Client: The target is a GNAT family N-acetyltransferase: MIVRPVTASDWQTYRDLRLRALHESPDAFGSTYEHESARADNEWQTRISAVASSSSAEAFFAIRGNEVCGLVWCKASGVEAAVVEIFQMWVAPNARGFGVGRALLERATNWASSHGAQCVRLGVTIADSPAMRLYTAGGLHPVGVPEPLREGSALMSQSMELTLGEYRDREEHDQ

The starting antibody Fv, numbered sequentially along each chain, is: VH: EVQLVQSGAEVKKPGSSVKVSCKASGYTFTKYLMHWVRQAPGQGLEWIGYINPKNGITKYAQKFQGRVTLTSDKSTSTAYMELSSLRSEDTAVYYCARNKSLATGLDVWGQGTTVTVSS VL: DIQMTQSPSSLSASVGDRVTITCRASEHIKKNLSWYQQKPGKVPKLLIYNADKLEEGVPSRFSGSGSGTDFTLTISSLQPEDVATYYCQHRRYGRLTFGQGTRLEIK

Predicted structure:
């Protein structure tokens, strides 16, 4: 299993996987299949070219064999120094249970550390879900109060954070 | 208005230490990294390191590792740079500068503090 | 460590000229490059971040371009107040590296 950056030439693969994610797991995301599927192909291409050339954001694919089976997006906060935000985490159903989500989270966390971030932040729907268990097992903790997943939604999203490097380094030294 | 106001000029002897202060105002001190940069007479800009005032974590340029200490005081919104074992080559103007975010550069600079090291 | 090399070290140009200054990184850095202006006797001022994003309050005659290893700062029509030394700078792993500077003078 490989985790690699999305390149500009990957825009169709990204579009297809993103729309699959929104259709399969609509309650995991603030955006919707209906909204994003209306997006023109040139808009998809522009978005992916921009992230591929960015120094402040990166998207990753997870690949098992020859099949792209997961994605994650990370971006430096525009308003808080030392914070990287994680979005769009998804693993295809047939790839679940093989550590793909953990690999994506670790890759995004390493990217954040390499860019000087001191924490990562993400939102997750409040539910007993594989995503919630993944983030809790990865050491992320709730911060702030829950907010609606979307305007008018009965589903709530919880912001979660992980402090990078500081807690692991201290535990290793203290032990 | 966002301001960084530094302490006054220093004249030091070789082998001694200097501590320069940088008082921030007009923004939330703990939300931004504070960098230190120096400029020897007639020379370019040289990065020294940064501190995160929220948690005290620092990073230093390899050249300064072991001689520089960056600290901060949240209660006074003041960052400090201490440089020890001074040499004539440390004669420079020392700047503090704020990092707005990981996606941008150093957007606010202090006025600079001249440190002169002479025998 | 990544080295940043600016060219030229100095140049003279006339008011109204189009001026270009280059910065070369020793490794690929995507668009992780900023430009600073330091007028004589003044503190440095951020002009451009992320290779091509103009900082608020900077005149539109300034622009940046490039990606990877080769970057350019352009002044479309040189003004007398643009006399300064210009520095490029990159960030990697939280560490900053400045180029050696380019001194711009009016003929």
């Amino acid at each position: 299993m490989i985790v690699r950056p999305v390149t500009a030439s990957d825009w169709q693969t990204y579009r297809d996987l993103r729309l699959r994610a929104l259709h399969e797991s609509p309650d995991a995301f603030g955006s919707t299949y209906e909204h994003e599927s209306a997006r023109a192909d040139n808009e998809w291409q522009t978005r992916i070219s921009a992230v591929a050339s960015s120094s402040s954001a990166e998207a990753f694919f997870a690949i098992r064999g020859n099949e792209v089976c997961g994605l994650v997006w990370c971006k430096a906060s525009g308003v808080e120094a030392a914070v990287v935000e994680i979005f769009q985490m998804w693993v295809a159903p047939n790839a679940r249970g093989f550590g793909v989500g953990r690999a994506l989270l670790e890759r995004a966390t390493n990217w954040a550390s390499s860019h000087g971030a001191q924490c990562v932040r993400l939102g997750v729907t409040i539910a007993d879900s594989p995503a919630m268990r993944l983030y809790t097992a990865g050491g992320l903790h709730p911060v702030g109060v829950p907010e609606p997943l979307r305007e008018g939604s009965a589903l709530m999203s919880q912001s979660m954070e992980l402090t990078l490097g500081e807690y692991r380094d201290r535990e290793e030294h203290d032990q | 208005e966002v301001q960084l106001v530094q302490s006054g000029a220093e004249v030091k002897k070789p082998g001694s230490s200097v501590k320069v202060s940088c008082k921030a105002s007009g923004y939330t001190f703990t939300k931004y990294l504070m960098h230190w940069v120096r400029q020897a007479p007639g020379q370019g800009l040289e990065w020294i390191g940064y501190i995160n005032p929220k948690n005290g974590i620092t990073k230093y340029a390899q050249k300064f590792q072991g001689r520089v200490t960056l600290t901060s005081d949240k209660s006074t919104s003041t960052a400090y740079m201490e440089l020890s074992s001074l040499r004539s080559e440390d004669t420079a103007v020392y700047y503090c500068a704020r990092n707005k975010s990981l996606a941008t550069g150093l957007d606010v600079w202090g006025q600079g503090t001249t440190v002169t090291v002479s025998s | 460590d990544i080295q940043m090399t600016q060219s030229p070290s100095s140049l003279s140009a006339s008011v109204g000229d189009r001026v270009t200054i280059t910065c070369r990184a020793s490794e690929h850095i995507k668009k992780n490059l900023s430009w600073y202006q330091q007028k004589p006797g003044k503190v440095p001022k951020l002009l451009i971040y992320n290779a091509d994003k103009l900082e608020e309050g900077v005149p539109s005659r300034f622009s940046g371009s490039g990606s990877g290893t080769d970057f350019t700062l352009t002044i479309s029509s040189l003004q007398p107040e643009d006399v300064a030394t210009y520095y490029c700078q990159h960030r990697r792993y939280g560490r900053l590296t400045f180029g050696q500077g380019t001194r711009l003078e009016i003929k």

Consultant: All structures and binding effects discussed here are computer predictions, not measurements.

Client: With heavy-chain N52T, does the binder become less sticky toward the target?

Consultant: Yes, it is predicted to be less sticky. Heavy-chain Asn52 in CDR-H2 rests against target Gln118 and hydrogen-bonds to it. The mutant has no reliably modelled pose, so I can only infer that the shorter threonine misses that bond. The starting design remains the current lead.

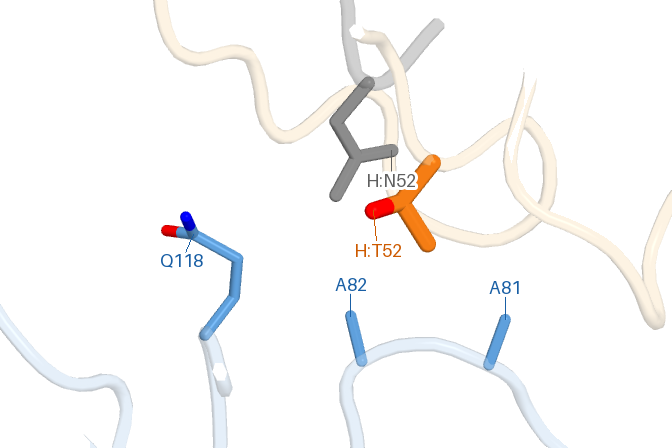
Heavy-chain N52T is shown near target Ala81, Ala82 and Gln118, with the old side chain gray, the new one orange and target residues blue. Dashes in these pictures mark polar contacts in a single prediction; only those that persist from model to model count as bonds in the text.

Client: In what direction, if any, would heavy-chain N52T/S101G/A103F move binding?

Consultant: Upward, by prediction, making this the current lead. In CDR-H3, Ala103 meets only target Ser56, whereas Phe103 also reaches target Ser55, Ala76, Trp111 and His115. Heavy-chain Thr52 lies against target Gln118 without the hydrogen bond, and heavy-chain Gly101 grazes target Ala81 where serine grazes Ser77.

The pose shifts too. Heavy-chain Thr30 gains a backbone hydrogen bond to target Gln118, while heavy-chain Lys31 and Asn55 lose their bonds to target Ala81 and Gln118, respectively. The new ring plausibly fills a partly aromatic pocket, but this mutant cannot separate the swaps.

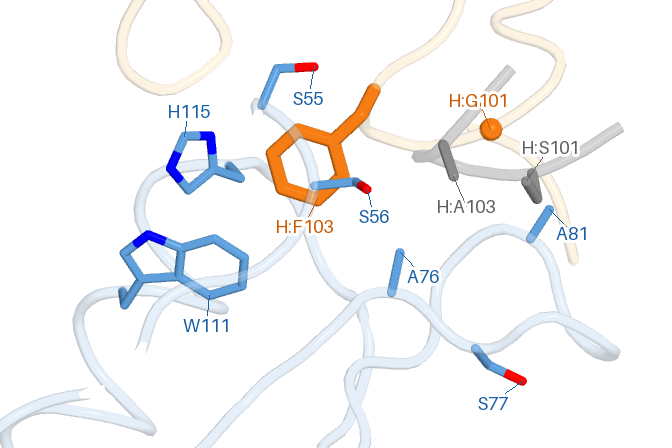
Heavy-chain S101G/A103F is shown with target Ser55, Ser56, Ala76, Ser77, Ala81, Trp111 and His115.

Client: Real talk, is heavy-chain T30S/K59S/K100R bad news for binding?

Consultant: Yes, predicted binding suffers badly, and no trustworthy pose emerges. In the current lead, heavy-chain Thr30 bonds through its backbone to target Gln118, heavy-chain Lys59 forms a salt bridge with target Asp169, and heavy-chain Lys100 brushes target Ala81. Serine cannot keep that bridge, though any of the swaps could be responsible.

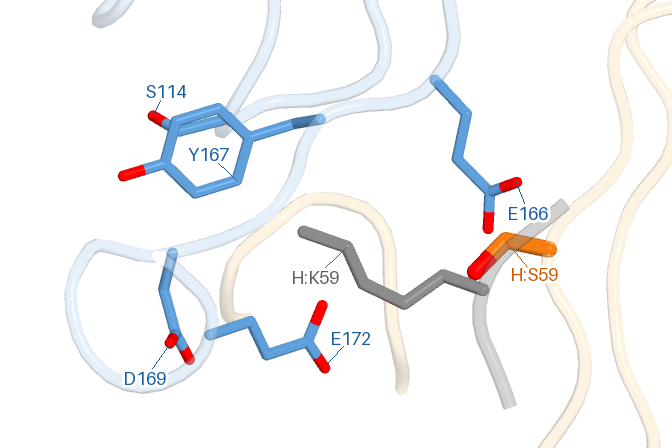
Heavy-chain K59S is shown near target Ser114, Asp169 and Glu172.

Client: Does heavy-chain T52N/F103S with light-chain Y93F reduce affinity?

Consultant: Yes, computed affinity seems to drop sharply, and the pose is uncertain. The swaps replace the heavy-chain threonine against target Gln118, remove the ring beside target Trp111, and strip the hydroxyl from light-chain Tyr93, which sits on target Ser114. The missing ring is a plausible cause, but it is not isolated here.

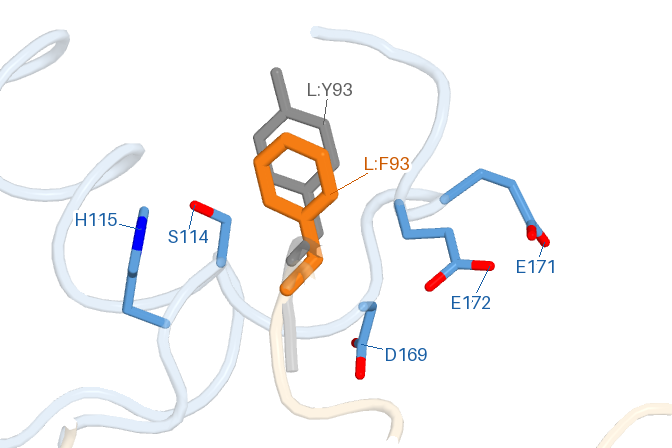
Light-chain Y93F is shown near target Ser114, His115, Glu171 and Glu172.

Client: Give a verdict on heavy-chain L102P: tighter, looser, or the same?

Consultant: Much looser in the prediction, with no dependable pose. Leu102 in CDR-H3 nestles against target Ala82, Gly116 and Ala117, small residues that let a branched hydrophobic side chain come close. Proline probably gives up that fit and constrains the loop's backbone.

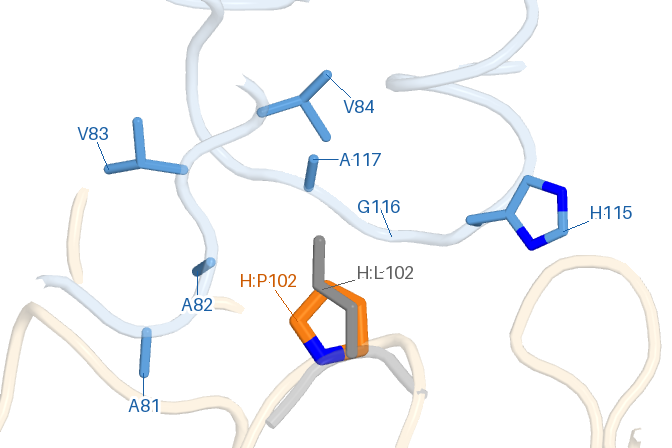
Heavy-chain L102P is shown near target Ala81, Ala82, Gly116 and Ala117.

Client: Choose one label for heavy-chain L33A/P53L with light-chain R92W: beneficial, detrimental, or neutral.

Consultant: Detrimental, as modelled. Heavy-chain Leu53 gains a backbone hydrogen bond to target Gln118, which proline only skims. Light-chain Trp92 reaches target Gln175, where arginine has no lasting contact. However, heavy-chain Ala33 loses leucine's contact with target Gly116, and the bridge from heavy-chain Lys59 to target Asp169 disappears. The losses apparently outweigh the gains.

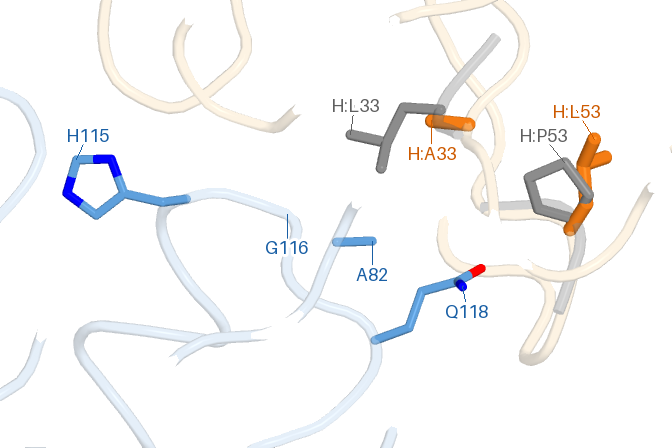
Heavy-chain L33A/P53L is shown with target Ala82, His115, Gly116 and Gln118.

Client: With heavy-chain L33Y/T52N and light-chain R92W, does the binder become less sticky?

Consultant: Yes, it is expected to be far less sticky, and it cannot be placed with confidence. Heavy-chain Leu33 and Thr52 in the current lead sit against target Gly116 and Gln118, while light-chain Arg92 has no stable partner. Tyrosine may be too bulky beside that glycine, but the cause is unresolved.

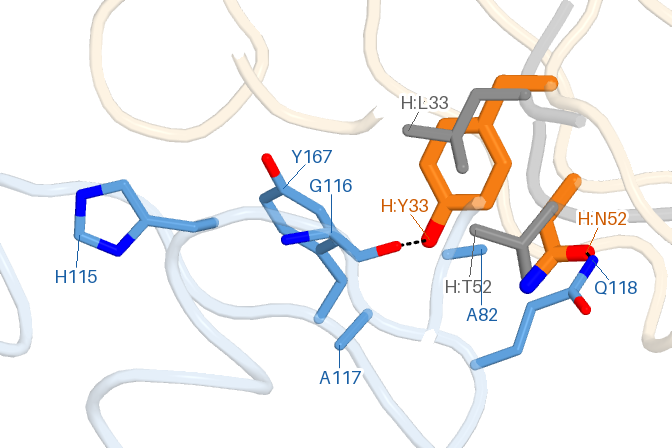
Heavy-chain L33Y/T52N is shown near target Gly116, Ala117 and Gln118.

Client: Which way, if any, would heavy-chain G101R move binding?

Consultant: Upward in the prediction, so it joins the current lead. Glycine hardly reaches target Ala81, whereas arginine lies against it. The benefit may come from the long side chain covering more surface, since arginine forms no salt bridge. The mutant improves even though heavy-chain Lys59 loses its bridge to target Asp169.

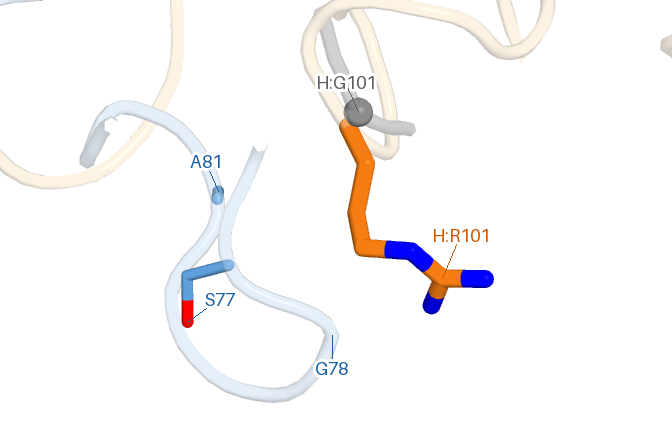
Heavy-chain G101R is shown with target Ser77, Gly78 and Ala81.

Client: Frankly, is heavy-chain K31N bad news?

Consultant: Yes, modelled binding suffers. At this CDR-H1 position, both lysine and asparagine only brush target Ala81, Ala82 and Gln118. Light-chain Arg95 even gains a salt bridge with target Asp169, so the contacts do not explain the decline.

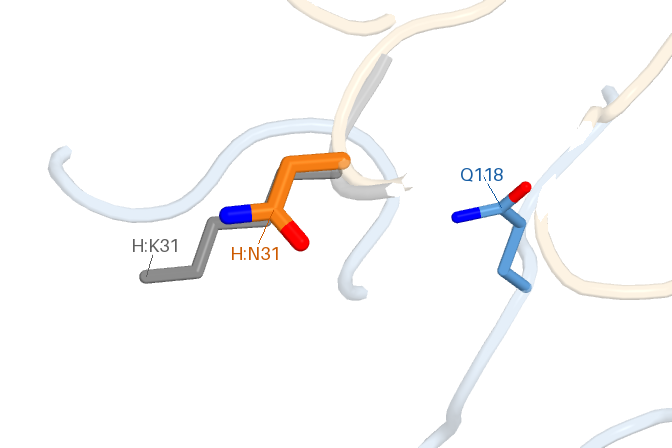
Heavy-chain K31N is shown with target Gln118.

Client: Does heavy-chain Y50N/K54L/N55P reduce affinity?

Consultant: Yes, predicted affinity seems to fall steeply, leaving no credible pose. In the current lead, heavy-chain Tyr50 rests on target Gly116. Heavy-chain Lys54 engages target Gln118 and pairs with target Glu161, and heavy-chain Asn55 hydrogen-bonds to the target backbone at Gln118 and Leu164. Changing them together probably disrupts much of CDR-H2's fit.

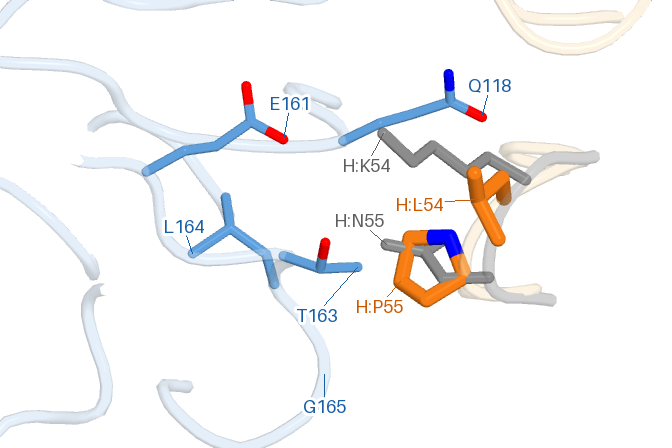
Heavy-chain K54L/N55P is laid onto the earlier design's pose near target Gln118, Glu161, Thr163 and Leu164.

Client: Your verdict on heavy-chain T52N alone: tighter, looser, or the same?

Consultant: Looser, as computed. Asparagine keeps threonine's contact with target Gln118 and adds hydrogen bonds to it and to the backbone of target Gly116. Yet heavy-chain Lys54 loses both its backbone bond to target Gln118 and its bridge to target Glu161. Asparagine does better than threonine in the starting design, so the preference here seems to depend on the surrounding residues and pose.

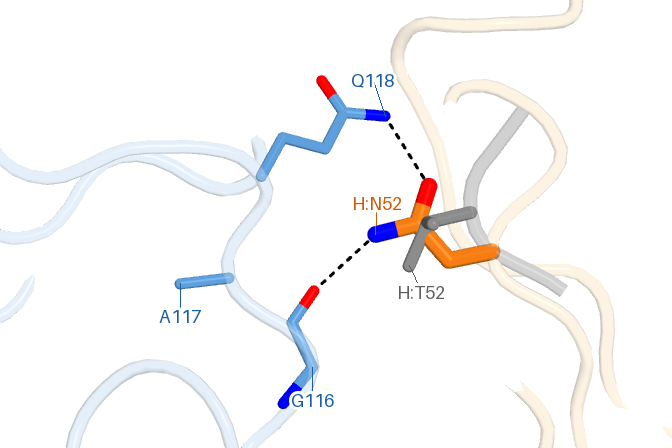
Heavy-chain T52N is shown with target Gly116, Ala117 and Gln118.

Client: Is heavy-chain P53T beneficial, detrimental, or neutral?

Consultant: Beneficial by prediction, and it enters the current lead. Proline's glancing contact with target Gln118 becomes a backbone hydrogen bond. Leucine makes that bond too, in the earlier mutant that fares worse with other swaps present. This suggests that removing proline frees the backbone to form it.

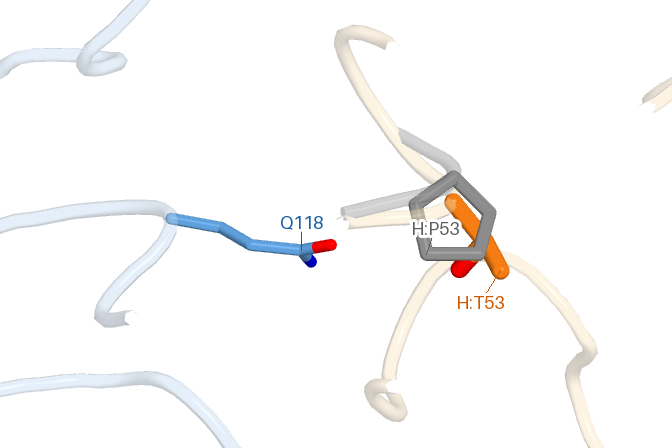
Heavy-chain P53T is shown with target Gln118.

Client: Does heavy-chain K54I make the binder less sticky?

Consultant: No, it is predicted to be stickier and becomes the current lead. Isoleucine stays against target Gln118 and Thr163, giving up lysine's backbone bond, its contact with target Cys119 and its bridge to target Glu161. Elsewhere, heavy-chain Lys59 pairs with target Glu172, and light-chain Tyr93 settles against that glutamate and bonds to the backbone of target Glu171. The benefit may therefore be partly indirect.

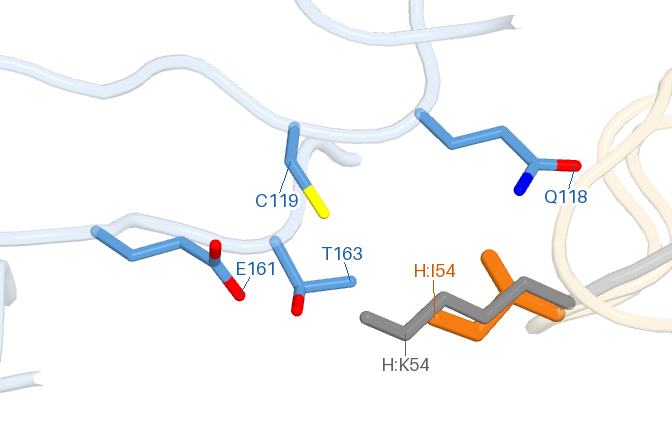
Heavy-chain K54I is shown with target Gln118, Cys119, Glu161 and Thr163.

Client: In what direction, if any, would heavy-chain F103S move binding?

Consultant: Steeply downward in the prediction, with no convincing pose. Phenylalanine spans target Ser55, Ser56, Ala76, Trp111 and His115, a space that small, polar serine presumably leaves unfilled. Because this swap comes alone, it points to the importance of the ring.

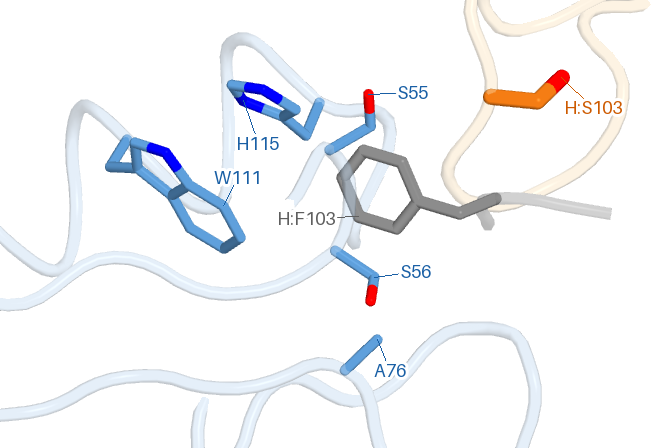
Heavy-chain F103S is shown with target Ser55, Ser56, Ala76, Trp111 and His115.

Client: Real talk, is heavy-chain I54K/F103T with light-chain Y93L bad news?

Consultant: Yes, computed binding suffers greatly. Heavy-chain Thr103 retains only target Ser56 among the ring's partners. Light-chain Leu93 merely grazes target Ser114 and His115, losing tyrosine's hydrogen bonds to target Glu171 and Gln175. Heavy-chain Leu102 also loses its backbone bond to target Ala81. Heavy-chain Lys54 recovers the bridge to target Glu161, which evidently cannot compensate.

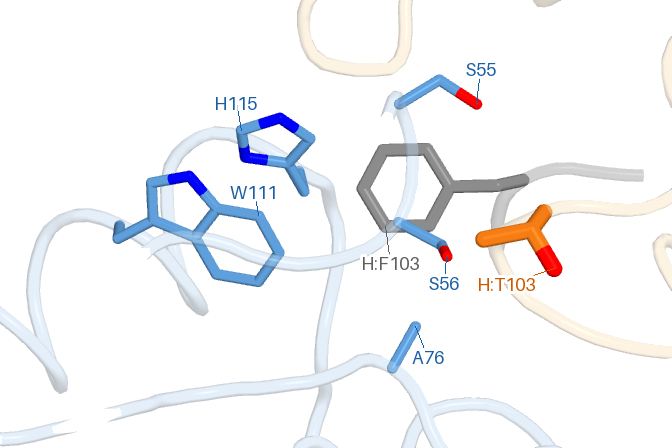
Heavy-chain F103T is shown with target Ser55, Ser56, Ala76, Trp111 and His115.

Client: Does heavy-chain L102D reduce affinity?

Consultant: Yes, modelled affinity seems to plunge, and the pose is unresolved. Leucine covers target Ala82, Gly116 and Ala117 and bonds backbone to backbone with target Ala81. Aspartate would probably bury a charge with nothing to balance it. Together with the proline result, this suggests a need for both hydrophobic bulk and an ordinary backbone.

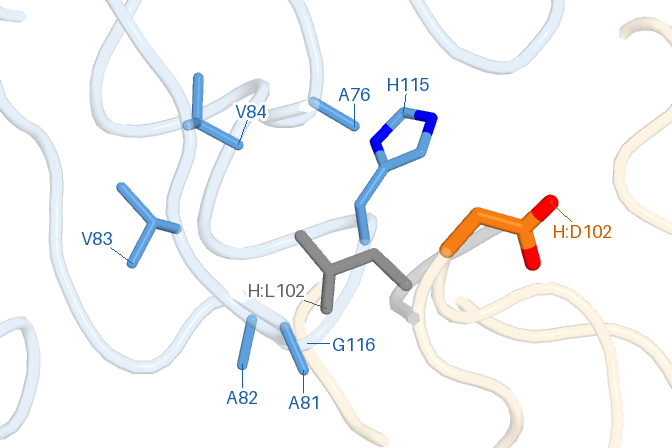
Heavy-chain L102D is shown near target Ala81, Ala82, Val84 and Gly116.

Client: Give a verdict on heavy-chain Y50F: tighter, looser, or the same?

Consultant: Far looser, by prediction. Both rings rest on target Gly116, and the swap removes only a hydroxyl. Light-chain Tyr93 loses its bond to the backbone of target Glu171, but the local contacts do not account for so large a drop.

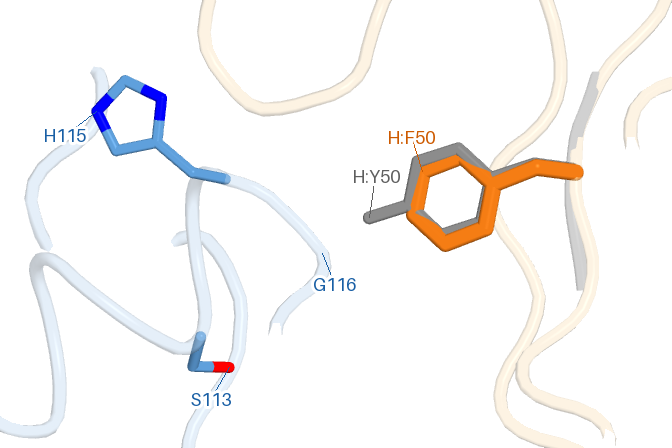
Heavy-chain Y50F is shown with target Ser113, His115 and Gly116.

Client: Which design is best overall?

Consultant: The one carrying heavy-chain N52T/P53T/K54I/S101R/A103F, with the light chain unchanged. It is predicted to bind far better than the start, through a confidently modelled interface. Its sequence is: VH: EVQLVQSGAEVKKPGSSVKVSCKASGYTFTKYLMHWVRQAPGQGLEWIGYITTINGITKYAQKFQGRVTLTSDKSTSTAYMELSSLRSEDTAVYYCARNKRLFTGLDVWGQGTTVTVSS VL: DIQMTQSPSSLSASVGDRVTITCRASEHIKKNLSWYQQKPGKVPKLLIYNADKLEEGVPSRFSGSGSGTDFTLTISSLQPEDVATYYCQHRRYGRLTFGQGTRLEIK

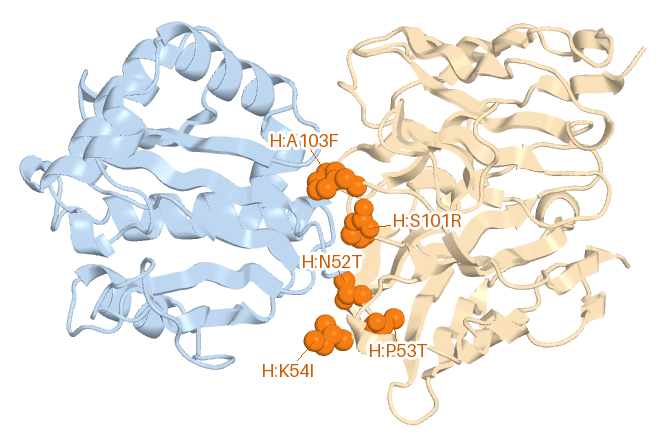
The whole final complex is shown with the target pale blue, the binder pale orange and side chains that differ from the start as orange spheres.

Client: What does this target want from a binder?

Consultant: The predictions favor a hydrophobic CDR-H3 tip. That means an aromatic ring at heavy-chain 103 against target Trp111 and His115, and leucine at heavy-chain 102 over target Ala82, Gly116 and Ala117. Beside them, heavy-chain Arg101 supplies a long side chain along target Gly78 and Ala81.

Around target Gln118, they favor compact, branched side chains in this pose: heavy-chain Thr52, Thr53 with its backbone hydrogen bond, and Ile54. Heavy-chain Tyr50 should keep its hydroxyl, and heavy-chain Lys31, which pairs with target Glu80 in the final design, is preferred over asparagine. Heavy-chain Leu33, Asn55 and Lys59 and light-chain Tyr93 also look worth keeping, though they change only in combined mutants.

The predictions disfavor small polar residues at heavy-chain 103 and proline or aspartate at heavy-chain 102. They also argue against choosing a swap just for an extra hydrogen bond or salt bridge, since it can cost contacts elsewhere.